Target, CHRD domain-containing protein: MNQGAEPASEASEPVVVALSAQNDSGMNGTATLTSMGGSTLVELALTGAPAGIVQPAHIHTGSCATIGGVVYPLEFPVNGVSATTLNVSLDAILAQLPLALNVHKSAEEVSVYVACGDLMR

Starting minibinder: GYNFTKRQQDLVERLLILVVVYIAKKKKKKLNQEIFEKVQRRVKEHGKRIKSEKDLKEFAKEFIEEFLN

Modelled complex:
């Protein structure tokens, strides 16, 4: 019964992070982190975003209640959508918890948060 | 990795936002980890000189000229 089955690639299920509105922005949605064989695809999908506005986004140490320093900058969403490939495995990201994904209102109003979610295993 | 004070963490984020907005407006490059690491290094080595919003913008312009143009 030695089929010699080679292990399939270790595809983890995507980690889905709920992004909740901050400062009454009306912006809610998800960040989806997908393992890509040693890299991680981070996809943001938010509703309620102002049309055509570049909104800074990063993964930070800490939590949405206590945002720390930037760990991974992301492609900044426009119309609530972005996709970033990080050259780090999903397991390595999750080994650094606690982490939070935070979205700022605009490049001009960086101190105003509009969406945030805590990363979890 | 760098051990950053809270002030240095804030400077990294603010400088990074200015740099990434520049990249997005020019549509020539995308943000990558190398650019992020260079921003961190510049703040670690020279961040004490940033005392105002004007200083931060000049610091960003110098960074952009050195690494992105």
């Amino acid at each position: 019964m030695n089929q010699g089955a080679e292990p399939a690639s270790e595809a983890s299920e995507p980690v889905v992070v709920a992004l909740s509105a901050q400062n009454d922005s009306g912006m809610n949605g998800t960040a989806t982190l997908t393992s890509m064989g040693g890299s991680t695809l981070v996809e943001l999908a938010l509703t309620g975003a102002p049309a055509g506005i570049v909104q800074p986004a990063h993964i930070h140490t800490g939590s949405c209640a206590t945002i720390g320093g930037v760990v991974y900058p992301l492609e900044f969403p426009v119309n609530g959508v972005s996709a970033t490939t990080l050259n780090v495995s999903l397991d390595a990201i999750l080994a650094q918890l606690p982490l939070a994904l935070n979205v700022h209102k605009s490049a001009e109003e960086v101190s105003v948060y509009v969406a945030c979610g805590d990363l979890m295993r | 990795g760098y051990n950053f004070t809270k002030r240095q963490q804030d400077l990294v984020e603010r400088l990074l936002i200015l740099v990434v907005v520049y990249i997005a407006k020019k549509k020539k490059k995308k943000l990558n980890q190398e650019i992020f690491e260079k921003v961190q290094r510049r703040v670690k080595e020279h961040g004490k000189r940033i005392k105002s919003e004007k200083d931060l913008k000049e610091f960003a312009k110098e960074f952009i000229e050195e690494f992105l143009n």

All structures and mutation effects described here are computed predictions, not measurements.

## Design 1: F36Y

F36Y is predicted to impair binding severely. Phe36, in the binder's second helix, rests against target Val70, Val71 and Pro73, but with tyrosine the binder cannot be placed reliably. The added hydroxyl probably suits this nonpolar patch poorly. The starting design remains the running best.

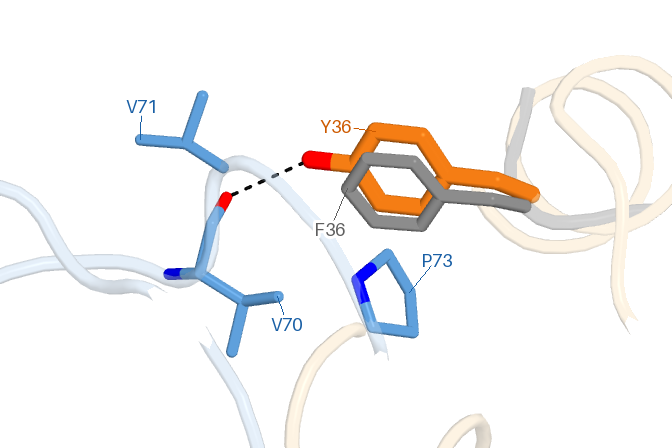
F36Y beside target Val70, Val71 and Pro73, with the old side chain gray, the new one orange and target residues blue. Here and below, any dashes link polar atoms that lie close in one sampled model; some don't hold up in repeat predictions, and the text doesn't count them.

## Design 2: E13Q

With E13Q, predicted affinity falls sharply. Glu13, in the binder's first helix, hydrogen bonds to target His58, His60 and His104 and touches Val70. Glutamine leaves the binding mode uncertain despite its similar size, suggesting that the histidine cluster needs a charged carboxylate with two accepting oxygens. Glu13 stays.

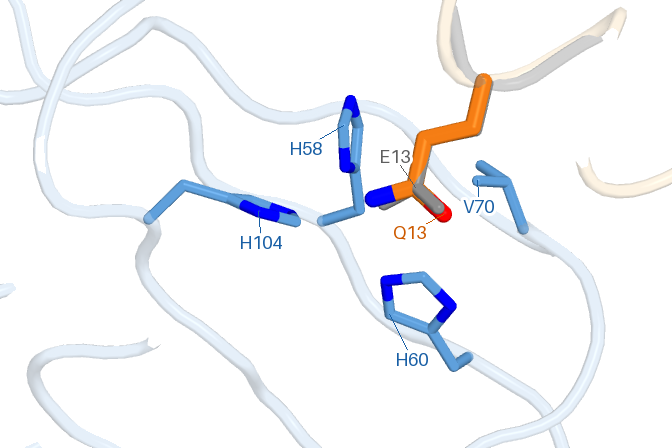
E13Q overlaid on the earlier pose, with target His58, His60, Val70 and His104.

## Design 3: I17L

I17L is expected to reduce affinity greatly. Ile17, in the binder's first helix, sits among target Pro56, His58, Ala107 and Val110. Leucine is just as hydrophobic but yields no dependable complex, so the position of the side chain's branch seems to matter. The mutation is dropped.

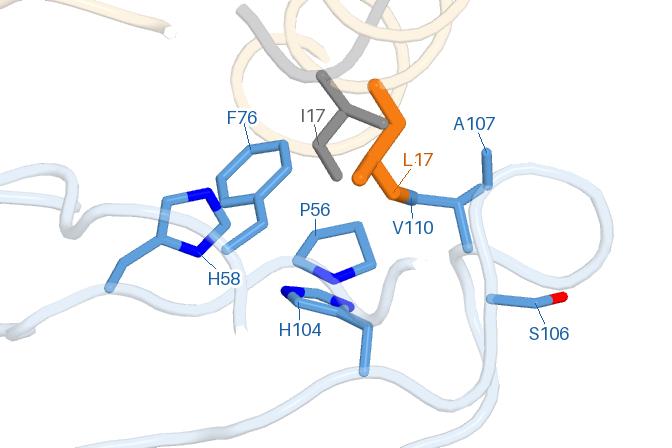
I17L among target residues including Pro56, His58, Ala107 and Val110.

## Design 4: A24Q

A24Q is predicted to improve binding greatly. Ala24, further along the binder's first helix, has no consistent target contact. Glutamine reaches target Phe76, lying against it and hydrogen bonding to its backbone, and binder Val21 gains contact with Phe76 too. The longer, polar side chain likely anchors this end of the helix. This design becomes the running best.

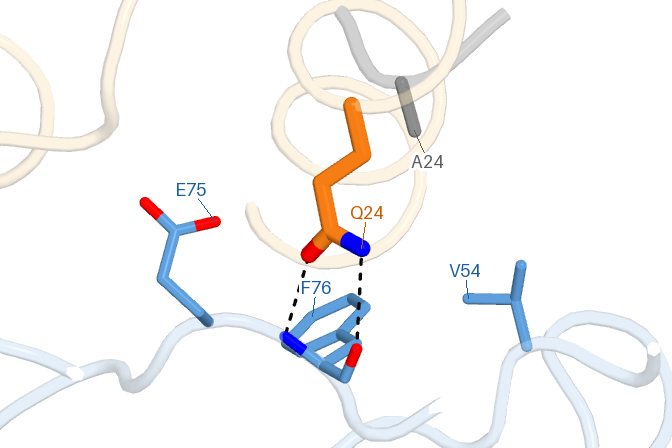
A24Q with target Val54, Glu75 and Phe76.

## Design 5: K30H

K30H leaves predicted affinity essentially unchanged. In this binder loop, lysine and histidine both only graze target Glu75, so any attraction between the lysine and that acid probably contributes little. Lys30 is retained.

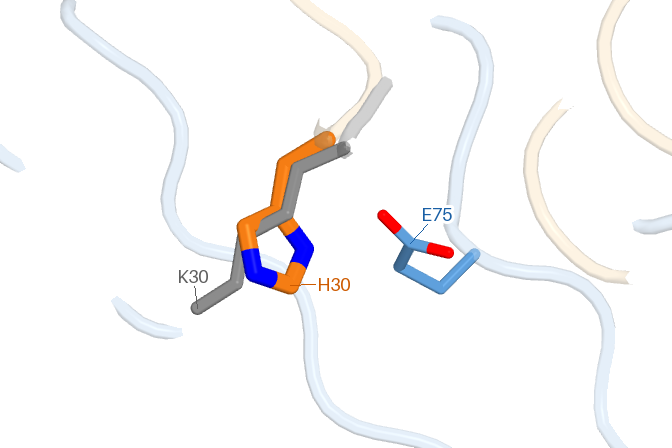
K30H near target Glu75.

## Design 6: Q24M

Q24M is expected to reduce affinity drastically. Binder Gln24 touches target Phe76 and bonds to its backbone, whereas methionine gives no trustworthy placement. Methionine has comparable reach but no amide, which points to the hydrogen bond as the important feature. Gln24 stays.

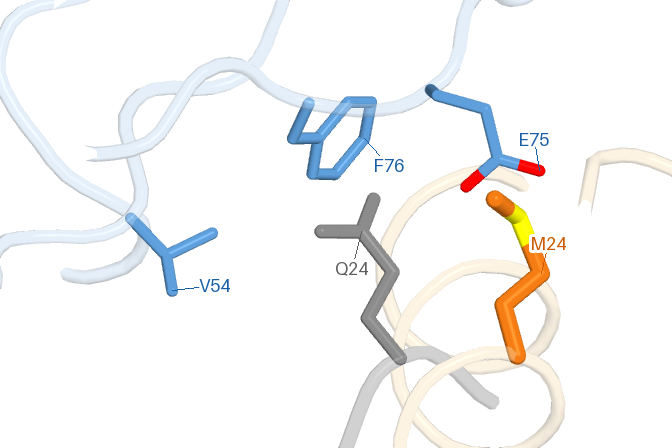
Q24M overlaid on the earlier pose, with target Val54, Glu75 and Phe76.

## Design 7: I17L

I17L, now in a binder carrying Gln24, again makes predicted affinity fall steeply. Binder Ile17 here contacts target Phe76 as well as Pro56, His58, Ala107 and Val110, while the leucine variant has no well-defined docking. The added hydrogen bond apparently cannot offset a poor fit here, and isoleucine is kept.

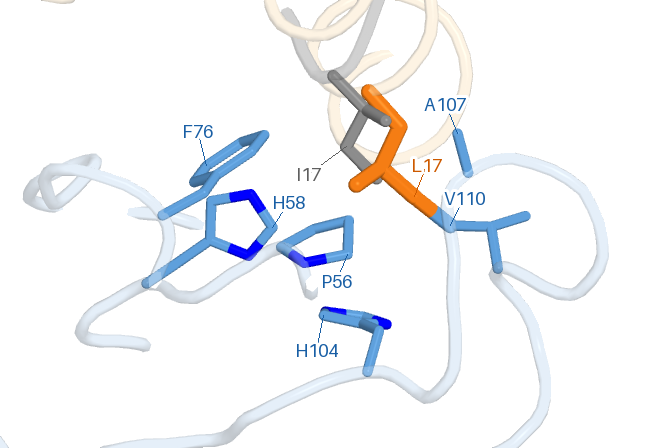
I17L with target Pro56, His58, Phe76, His104, Ala107 and Val110.

## Design 8: L16V

L16V is predicted to impair binding strongly. Leu16, in the binder's first helix, leans on target Pro73, and with valine the complex becomes uncertain. Valine is shorter and branches next to the backbone, so it may both miss the proline ring and favor the helix less. The running best is unchanged.

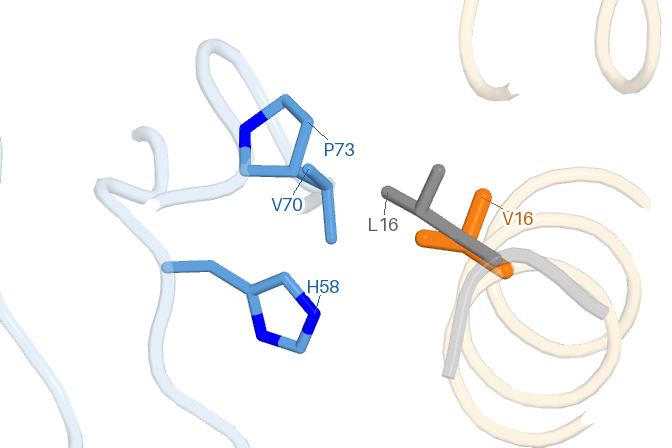
L16V with target His58, Val70 and Pro73.

## Design 9: F36L

With F36L, predicted affinity rises. Leucine keeps the phenylalanine's contacts with target Val70, Val71 and Pro73. Nearby, binder Gln33 gains a hydrogen bond to the backbone of target Pro73 and contacts with Pro73 and Leu86. A smaller nonpolar side chain may let the second helix settle closer, which would also fit the poor result with tyrosine. This is the new running best, carrying A24Q and F36L.

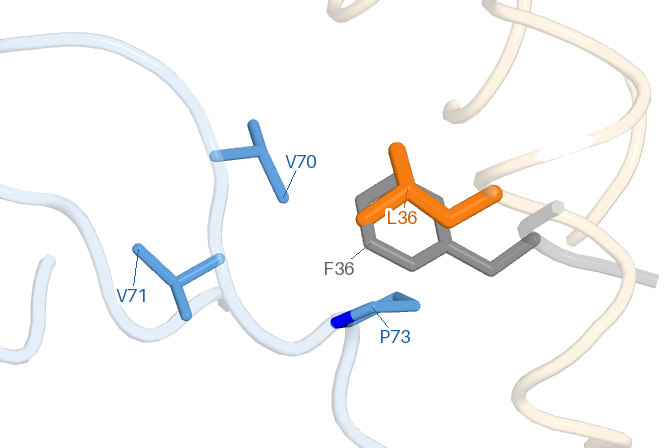
F36L with target Val70, Val71 and Pro73.

## Design 10: Q9E

Q9E is expected to make little difference to affinity. Early in the binder's first helix, glutamine and glutamate both lie against target Gly69, which offers the new charge no side chain to pair with. The mutation is not carried forward.

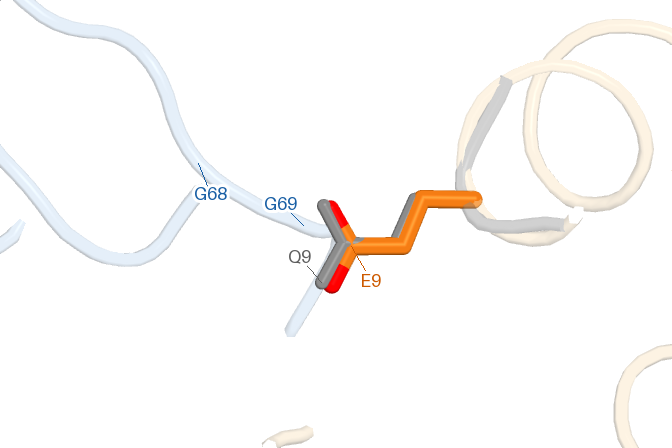
Q9E beside target Gly68 and Gly69.

## Design 11: L16I

L16I is expected to reduce affinity greatly. Isoleucine still touches target Pro73, as leucine does, but binder Glu13 loses its hydrogen bond to target His58, and binder Gln33 loses both its hydrogen bond and its packing with Pro73. Branching next to the backbone, as in valine, may shift the binder enough to disturb both helices' contacts. Leu16 stays.

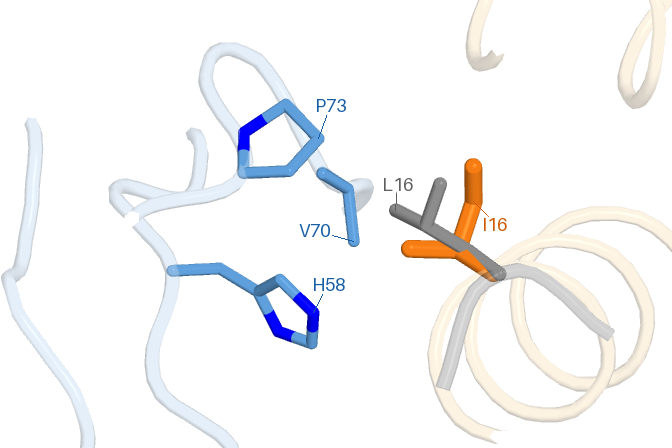
L16I with target His58, Val70 and Pro73.

## Design 12: L16Y

With L16Y, predicted affinity falls far below that of the running best. Binder Leu16 fits against target Pro73, while tyrosine produces no reliable arrangement of the two chains. Its ring is probably too bulky, and together with valine and isoleucine it suggests a space closely matched to leucine. The mutation is discarded.

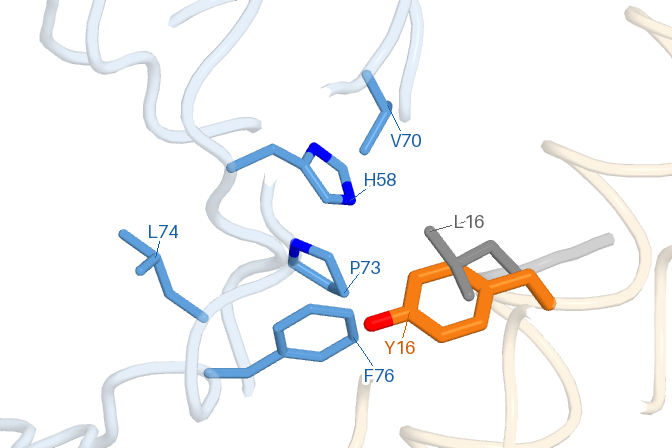
L16Y with target His58, Val70, Pro73, Leu74 and Phe76.

## Design 13: F59V

F59V is expected to enhance affinity. Neither phenylalanine nor valine at this position in the binder's third helix makes lasting contact with the target, so the contacts do not explain the gain. An effect on the binder's own fold is possible. F59V joins A24Q and F36L in the running best.

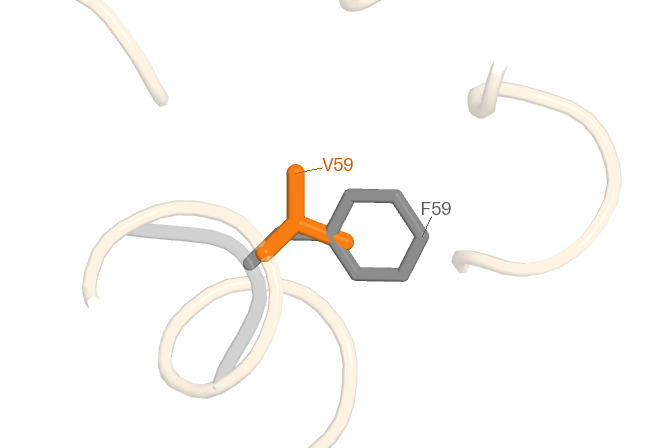
F59V, with no target residue near enough to draw.

## Design 14: Q9E

Q9E, this time alongside Val59, leaves predicted affinity about level. Glutamate keeps glutamine's contact with target Gly69, and binder Gln24 picks up a contact with target Glu75 to no evident benefit. The running best keeps Gln9.

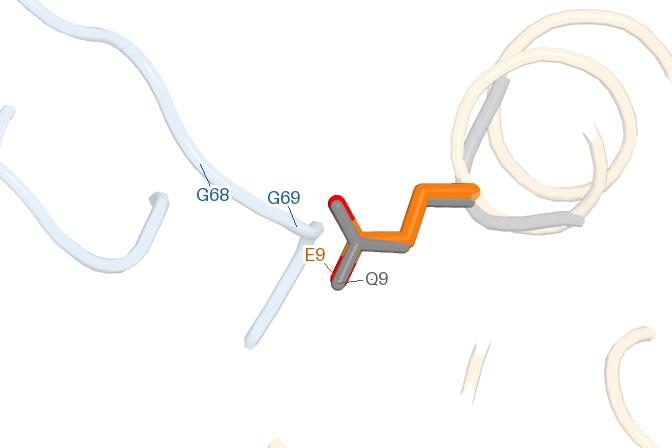
Q9E with target Gly68 and Gly69.

## Design 15: K26E

K26E is predicted to leave binding much as it is. Neither residue engages the target consistently from this spot in the binder's first helix, which probably explains why reversing the charge is tolerated. Lys26 is retained.

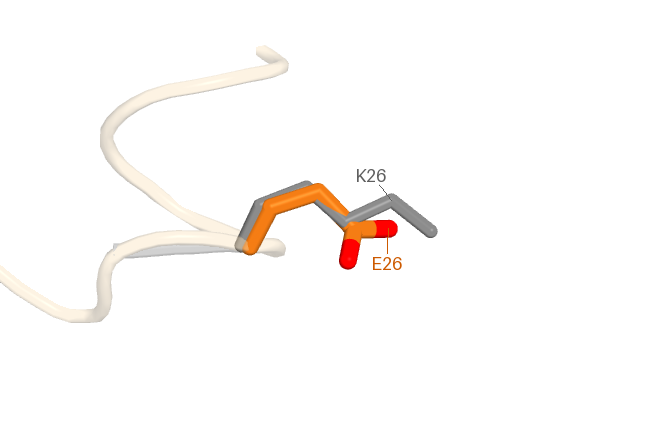
K26E, with no target residue close enough to show.

## Design 16: Q24A

Q24A is predicted to impair binding severely. Alanine cannot reproduce binder Gln24's hydrogen bond or its reach to target Phe76, and the binder's placement becomes uncertain. Even with Leu36 and Val59 present, the interface appears to depend on this glutamine, so it stays.

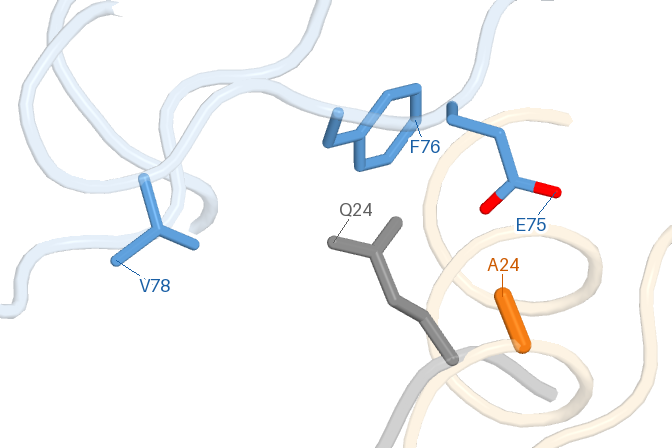
Q24A overlaid on the earlier pose, with target Glu75, Phe76 and Val78.

## The overall best design

The best is design 13, which carries A24Q, F36L and F59V. Its interface is modelled with confidence, and its predicted affinity is far above that of the start.

Final sequence: GYNFTKRQQDLVERLLILVVVYIQKKKKKKLNQEILEKVQRRVKEHGKRIKSEKDLKEVAKEFIEEFLN

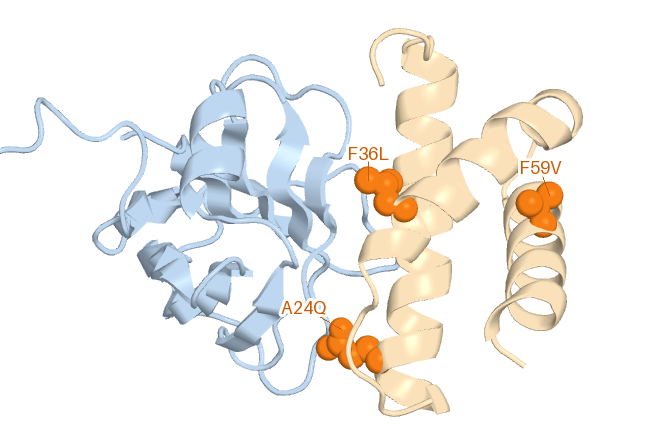
The final complex, with the target pale blue, the binder pale orange and the side chains changed by A24Q, F36L and F59V as orange spheres.

## What the target wants from a binder

The predictions favor a first helix with two polar anchors: Glu13 for target His58, His60 and His104, and Gln24 for the backbone of target Phe76. Between them, hydrophobic shape appears to matter, with binder Leu16 against target Pro73 and binder Ile17 among target Pro56, His58, Phe76, Ala107 and Val110. In the binder's second helix, leucine is preferred to either aromatic residue tried at 36, facing target Val70, Val71 and Pro73. Away from the interface, valine is favored over phenylalanine at binder position 59, for unclear reasons.

Binder Val20, Val21, Lys25, Leu31 and Gln33 also touch the target in the final model, but their preferences are untested. Q9E, K26E and K30H make little predicted difference. The changes to avoid in the binder are neutralizing Glu13, removing the amide of Gln24, altering the branching at 16 or 17, and placing tyrosine at 16 or 36.